# Reading a Helical Binder Against MraZ

## The site and its chemistry

The target is the transcriptional regulator MraZ from Opitutae. The site mixes two kinds of surface. Leu62, Tyr63, Phe66 and Met84 offer a greasy patch, while Arg81, Lys74, Asn39 and Asn89 bring charge and polarity. A binder must satisfy both at once.

Target sequence: MSANNTGKFFGEYRHSVDDKGRLTIPSQWRPELDSDANNFLALPSLTEKSVTVYPPRMIEQLYERFSQISMGNKDGQRAIRRVMSMAQNFSFDRQGRINLSEKLIKHAGLSKSVVLLGEASKFMIYDEALYDQLMAEDEASDDLADIAKDFGF

The binder is an 82-residue minibinder built from helices.

Starting binder sequence: SPPTPLERLFVLIMKHWISIAEENLERLKAMEASGEASPEEVEEFRRELIEFLEDMIEMAEEQGNRYSRRFIRRVRKIMSLA

All structures here are modelled, and each outcome is a shift in how a structure prediction model rates the interface, not a laboratory measurement. Whether any of these designs really binds is unknown. Each candidate is compared with the current lead, which at first is the starting design.

## Helix 1 core and helix 2 rim

Problem: A candidate carries three substitutions in the binder: isoleucine 13 to valine on helix 1, and glutamate 48 to histidine and glutamate 62 to glutamine on helix 2. Does trimming one side chain and removing two negative charges help?

Solution: It scores below the current lead, which stays. Ile13 packs against the target's Phe66 and Met84, but Val13 reaches only Phe66. Glu48 packs on Met71 and its side chain hydrogen-bonds to the backbone of Gly72; His48 keeps only marginal contact with Met71 and Lys74. Glu62 forms a salt bridge with Arg81 that neutral Gln62 cannot, a likely part of the cost, though the three effects cannot be separated.

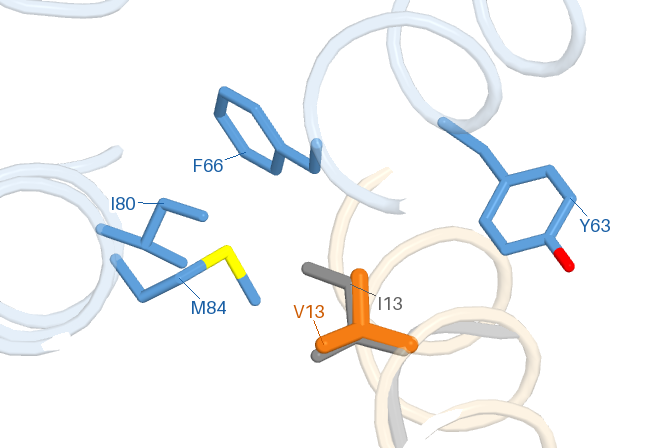
Isoleucine 13 to valine on the binder, with target residues Tyr63, Phe66, Ile80 and Met84; the old side chain is gray, the new one orange and the target's residues blue. Only one of the repeated predictions is pictured each time, with dashes for its possible hydrogen bonds; the text counts only contacts that most of the models share.

Problem: Aspartate 55 to asparagine, on helix 2, is a single substitution that removes a negative charge at almost constant size. What follows?

Solution: The candidate scores above the current lead and replaces it. Yet residue 55 lies only at the edge of contact with the target's Gln77 and Arg81, before and after. Elsewhere, the binder's Glu62 now packs on Arg81. These small changes do not clearly explain the gain.

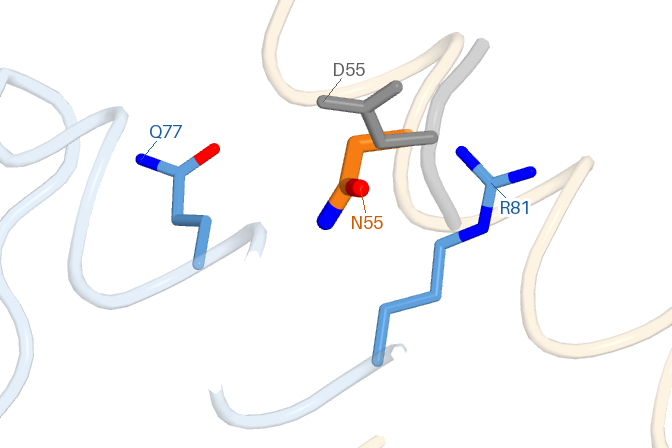
Aspartate 55 to asparagine on the binder, near target residues Gln77 and Arg81.

Problem: Now leucine 9 becomes phenylalanine on helix 1, and phenylalanine 52 becomes tyrosine on helix 2. Can the site take a larger ring at 9 and a hydroxyl at 52?

Solution: Far below the current lead, this candidate is set aside. Phe9 gains Leu41 but loses Ile59, while holding Leu62, Tyr63, Phe66 and Met84. Tyr52 keeps the contacts of Phe52 with Met71 and Gln77. Around them, Ile13 loses both Phe66 and Met84, and Glu62 no longer packs on Arg81, although Phe10 and Gln63 now pack on Met84. Perhaps the bulkier ring at 9 crowds its neighbors; the pairing leaves that unproven.

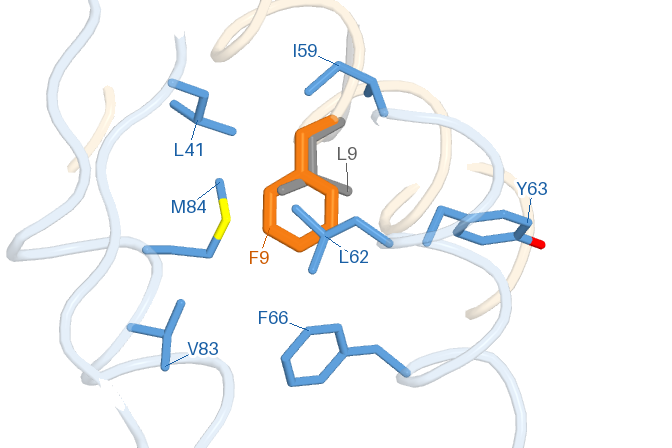
Leucine 9 to phenylalanine on the binder, with target residues including Leu41, Ile59, Leu62, Tyr63, Phe66 and Met84.

## The chain end and the methionine face

Problem: At the binder's C-terminal end, leucine 81 to alanine and alanine 82 to valine alter two hydrophobic residues. Does the interface notice?

Solution: The candidate scores level with the current lead, which is retained. Neither position has steady contact with the target in either version, which fits the flat result. His16 gains a hydrogen bond to Tyr63 and Gln63 packs on Met84, without a visible benefit.

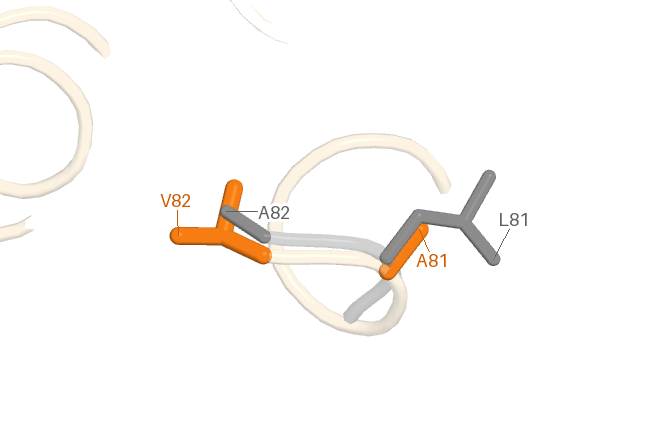
Leucine 81 to alanine and alanine 82 to valine on the binder, with no target residue close enough to be drawn.

Problem: Two helix 1 substitutions come together: leucine 9 to methionine and isoleucine 13 to phenylalanine. Does a flexible side chain beside an aromatic one serve better?

Solution: This candidate scores below the current lead, so nothing is carried forward. Met9 keeps Leu62, Phe66 and Met84 but gives up Ile59 and Tyr63. Phe13 keeps Phe66 and Met84 and adds Tyr63 and Ile80. Extra contact at 13 evidently does not rescue the pair, and which substitution costs more is unknown.

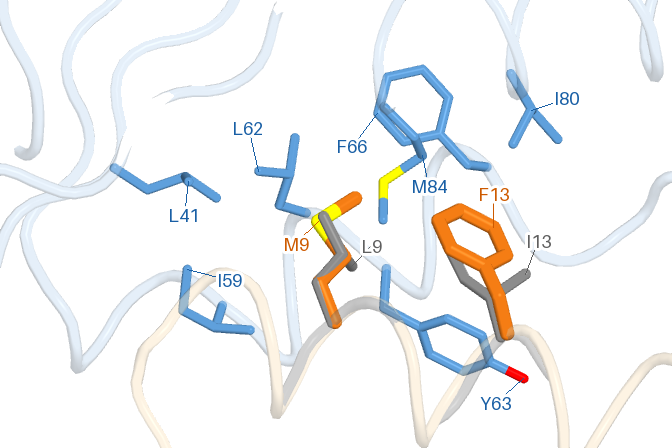
Leucine 9 to methionine and isoleucine 13 to phenylalanine on the binder, with target residues including Ile59, Leu62, Tyr63, Phe66, Ile80 and Met84.

Problem: Consider asparagine 24 to leucine on helix 1, with methionine 59 to glutamine and glutamine 63 to arginine on helix 2. Can polarity be rearranged this way?

Solution: The result is far below the current lead, which survives. The model no longer places the binder with confidence, so new contacts cannot be read. What was at stake is clear: Asn24 packs on Met71, Met59 packs on Arg81 and Met84, and Gln63's side chain hydrogen-bonds to the backbone of Met84. Adding a positive charge at 63, in a region that already holds Arg81, may be unfavorable, but the three substitutions are not separated.

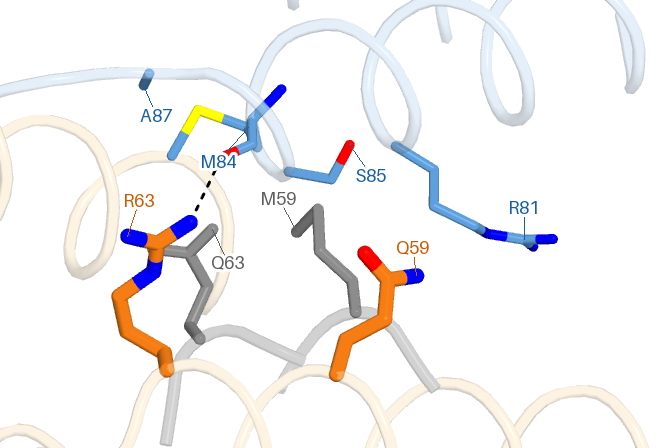
Glutamine 63 to arginine and methionine 59 to glutamine on the binder, with target residues Arg81, Met84, Ser85 and Ala87.

## The N-terminal edge and the basic rim

Problem: Proline 5 to threonine opens helix 1, while helix 2 takes aspartate for glutamate 51 and leucine for glutamate 58. Do these three substitutions improve the edges?

Solution: Yes: the candidate scores above the current lead and takes its place. Pro5 only packs on Asn39 and Ile59. Thr5 hydrogen-bonds to Asn39 through both its backbone and its side chain, and packs on Leu41. Asp51 preserves the salt bridge with Lys74 and packs on it too. Leu58 loses a salt bridge with Arg81 but still packs there, while Asn55 gains a hydrogen bond to Arg81. Arg8 loses its hydrogen bond to the backbone of Pro56. Threonine offers hydrogen-bonding groups that proline lacks, a plausible contribution to a shared gain.

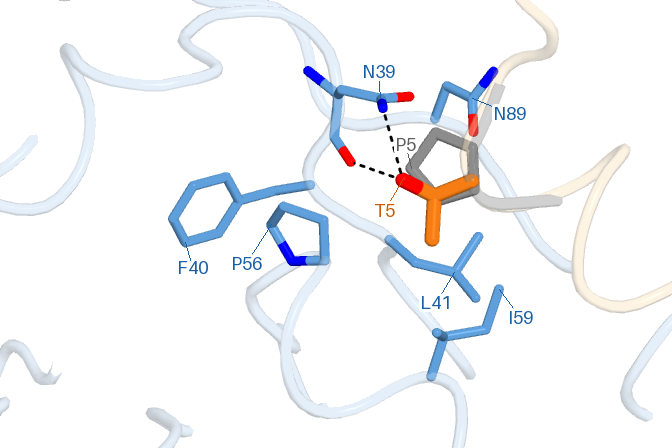
Proline 5 to threonine on the binder, with target residues including Asn39, Leu41, Pro56, Ile59 and Asn89.

Problem: Leucine 6 to lysine puts a positive charge near the start of helix 1, and methionine 56 to alanine shortens a helix 2 side chain. What is the net effect?

Solution: Taken together they score below the current lead, which remains. Lys6 still packs on Leu41, Ala87 and Asn89 and keeps its backbone hydrogen bond to Asn89. It loses Met84 but adds a side-chain hydrogen bond to the backbone of Ala87. Residue 56 has no steady target contact either way. Ile13, Trp17 and Asn55 gain contacts, while Glu62 stops packing on Arg81. This mixed picture does not explain the drop.

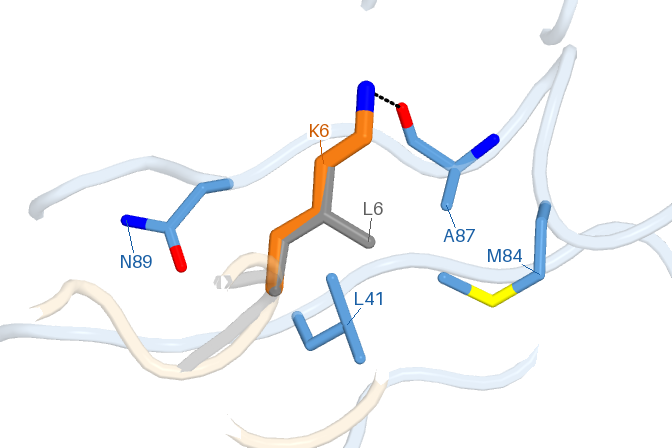
Leucine 6 to lysine on the binder, with target residues Leu41, Met84, Ala87 and Asn89.

## Helix 1 core revisited

Problem: Helix 1 receives phenylalanine 10 to tryptophan and isoleucine 13 to arginine; helix 2 receives leucine 49 to isoleucine. Is a charge at 13 tolerable?

Solution: The candidate falls far below the current lead and is dropped, with no trustworthy placement to inspect. Before the change, Phe10 is only marginally near Met84, Ile13 packs on Phe66 and Met84, and Leu49 packs on Met71. A charged arginine facing Phe66 and Met84 is a likely liability, though its companions may also contribute.

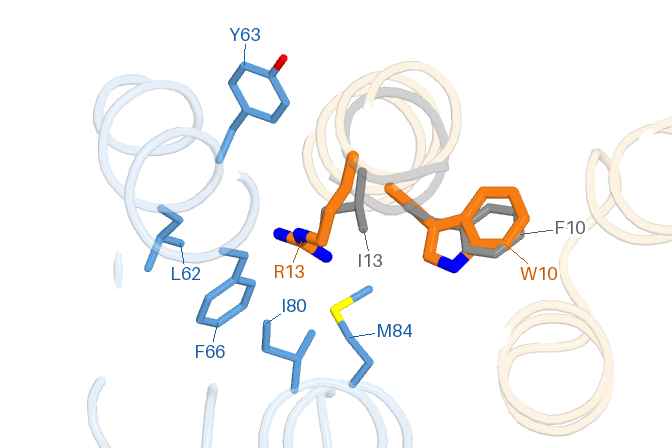
Isoleucine 13 to arginine and phenylalanine 10 to tryptophan, laid onto the earlier design's pose, with target residues Leu62, Tyr63, Phe66, Ile80 and Met84.

Problem: Isoleucine 13 to leucine, on helix 1, keeps size and greasiness but changes shape. Phenylalanine 45 to leucine, on helix 2, removes a ring. How does the pair fare?

Solution: It scores above the current lead and becomes the new one. Leu13 retains Phe66 and Met84 and adds Tyr63. Leu45 barely reaches Met71, where Phe45 packed. Ile20 gains Met71, but Leu49 loses it and Trp17 loses Ile69. The added hydrophobic contact at 13 may help, yet the credit belongs to the pair.

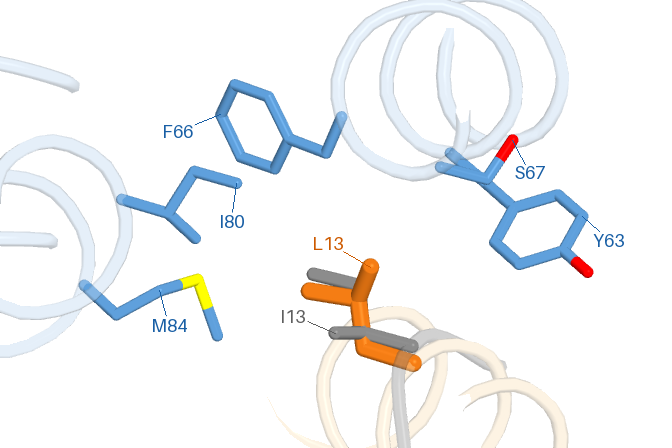
Isoleucine 13 to leucine on the binder, with target residues Tyr63, Phe66, Ser67, Ile80 and Met84.

Problem: Arginine 8 to methionine removes a charge from helix 1, and phenylalanine 52 to serine removes a ring from helix 2. Are both expendable?

Solution: The candidate scores below the current lead, which holds. Met8 still packs on Ile59 but loses the salt bridge Arg8 makes with Glu60. Ser52 keeps Met71 and loses Gln77. Trp17 picks up Met71 as Asn24 lets it go, and Asn55 packs on Arg81. Uncharged methionine cannot pair with Glu60, one possible cause among the two changes.

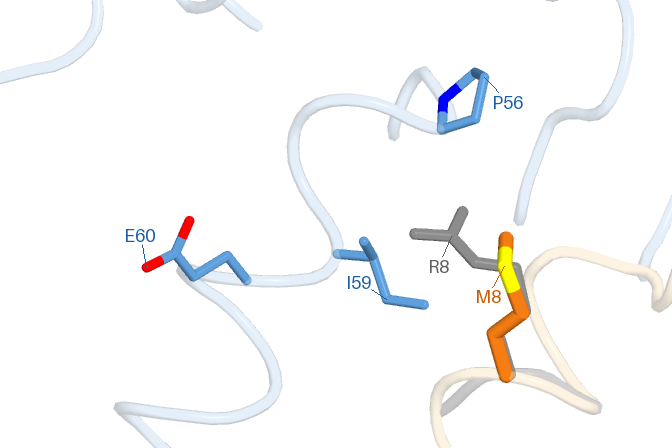
Arginine 8 to methionine on the binder, with target residues Pro56, Ile59 and Glu60.

Problem: Leucine 12 to phenylalanine stands alone on helix 1. Does an added ring matter?

Solution: There is essentially no difference, and the current lead is kept. Both side chains pack on Tyr63, perhaps because both are hydrophobic. Leu49 gains Met71, while Leu9 loses Ile59 and Leu13 loses Tyr63 and Met84.

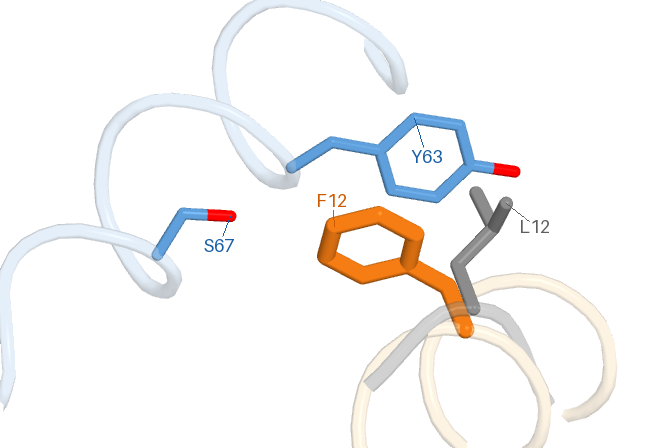
Leucine 12 to phenylalanine on the binder, with target residues Tyr63 and Ser67.

## Polar edges and the central leucine

Problem: Threonine 4 to asparagine in the leading loop joins leucine 6 to lysine on helix 1 and arginine 70 to aspartate on helix 3. Lysine 6 has appeared before; what happens in this company?

Solution: This candidate scores above the current lead and succeeds it. Asn4 packs on Asn89 as Thr4 did. Lys6 again trades Met84 for a side-chain hydrogen bond to the backbone of Ala87. Residue 70 has no steady target contact in either form. Leu49 gains Met71 and Leu13 loses Tyr63. Lysine 6 makes the same contacts in a losing and a winning combination, so its own effect remains unresolved.

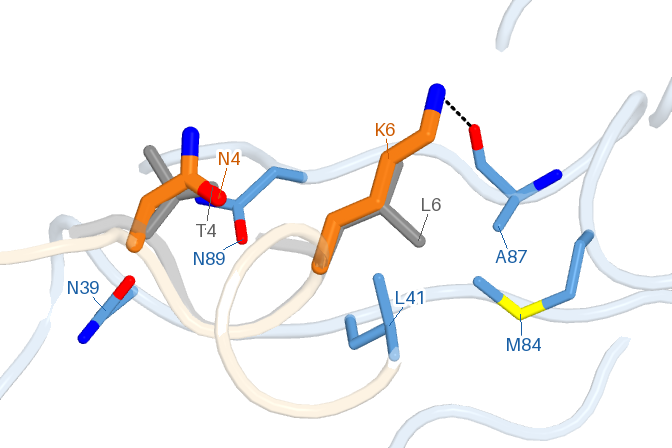
Leucine 6 to lysine and threonine 4 to asparagine on the binder, with target residues Asn39, Leu41, Met84, Ala87 and Asn89.

Problem: Leucine 58 to arginine, a single substitution on helix 2, adds a positive charge at the basic rim. Is it penalized?

Solution: Its score is about the same, so the current lead stays. Arg58 still packs on Arg81, despite the like charges now close together. Retained packing may offset their repulsion.

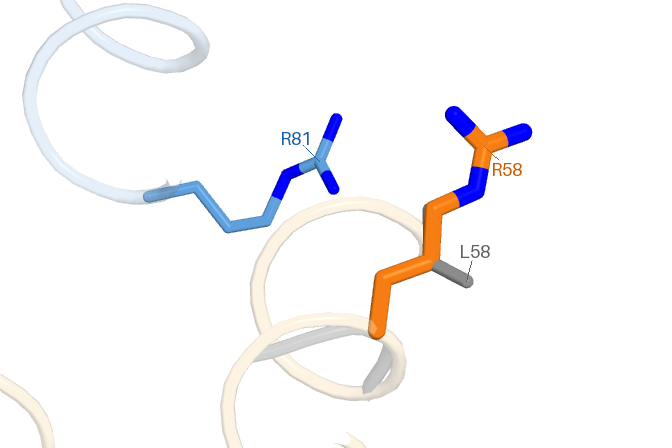
Leucine 58 to arginine on the binder, with target residue Arg81.

Problem: Leucine 9 to glutamine tests helix 1 with one polar substitution. Can an amide replace the greasy side chain?

Solution: The score drops far below that of the current lead, which is unchanged, and the predicted placement is no longer reliable. Leu9 packs on Ile59, Leu62, Tyr63, Phe66 and Met84. A polar amide probably suits that hydrophobic surface poorly, and here no other substitution shares the blame.

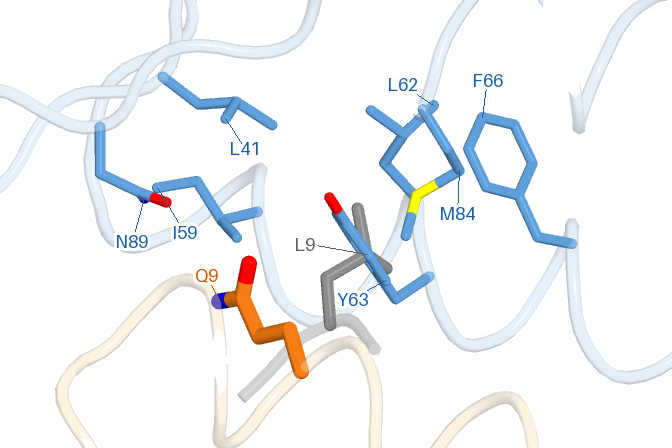
Leucine 9 to glutamine on the binder, with target residues including Ile59, Leu62, Tyr63, Phe66 and Met84.

Problem: Threonine 5 to tyrosine enlarges the start of helix 1, while helix 2 takes asparagine 55 to aspartate and glutamine 63 to threonine. Do the edges tolerate this?

Solution: Far below the current lead, the candidate is not carried forward. Tyr5 packs on Asn39, Pro56 and Ile59 and keeps a backbone hydrogen bond to Asn89, but loses Leu41 and every hydrogen bond to Asn39. Asp55 no longer packs firmly on Gln77. Thr63 loses both Gln63's packing on Met84 and its side-chain hydrogen bond to that residue's backbone. Pro3 and Leu13 gain contacts, while Lys6 loses Leu41 and Leu9 loses Ile59. Thr63 is shorter than glutamine, which may explain its lost contact, but not necessarily the whole fall.

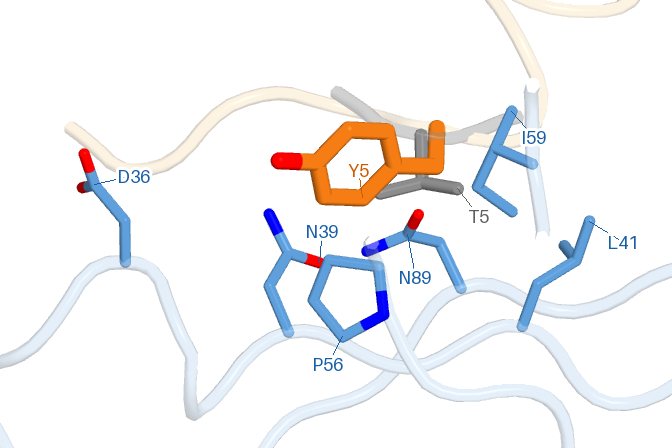
Threonine 5 to tyrosine on the binder, with target residues including Asn39, Leu41, Pro56, Ile59 and Asn89.

## The assembled interface

The best design overall is the one that introduced Asn4, Lys6 and Asp70, on top of the earlier Asn55, Thr5, Asp51, Leu58, Leu13 and Leu45. It scores far above the starting design, and its interface is predicted with confidence.

Final binder sequence: SPPNTKERLFVLLMKHWISIAEENLERLKAMEASGEASPEEVEELRRELIDFLENMILMAEEQGNRYSRDFIRRVRKIMSLA

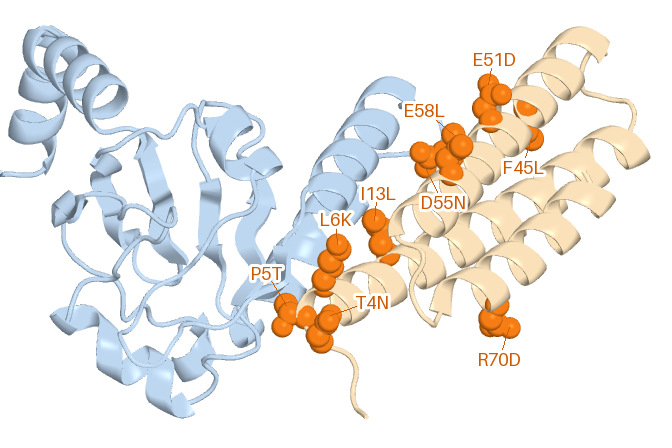
The whole final complex, with the target pale blue, the binder pale orange and the side chains that differ from the start shown as orange spheres.

## What this target wants from a binder

The predictions favor a hydrophobic helix 1 core. Leucine at 9 is the firmest lesson: glutamine alone is far worse, and phenylalanine and methionine also appear only in candidates that score lower. At 13, leucine belongs to a successful pair, while valine, phenylalanine and arginine all appear in weaker combinations. Position 12 accepts leucine or phenylalanine.

At the edges, the predictions favor small, polar threonine at 5 for Asn39, and glutamine at 63 for the backbone of Met84, although the alternatives were never tested alone. Acidic residues at 51 and 62 suit Lys74 and Arg81, and Arg8 can pair with Glu60. Not every position near Arg81 needs a negative charge: asparagine at 55 beats aspartate in a direct test, and 58 accepts leucine or arginine.

Polar or charged side chains facing Phe66 and Met84 are best avoided, as is assuming that more contacts mean a better score. Lysine at 6 is compatible with the best design, but its separate value remains open.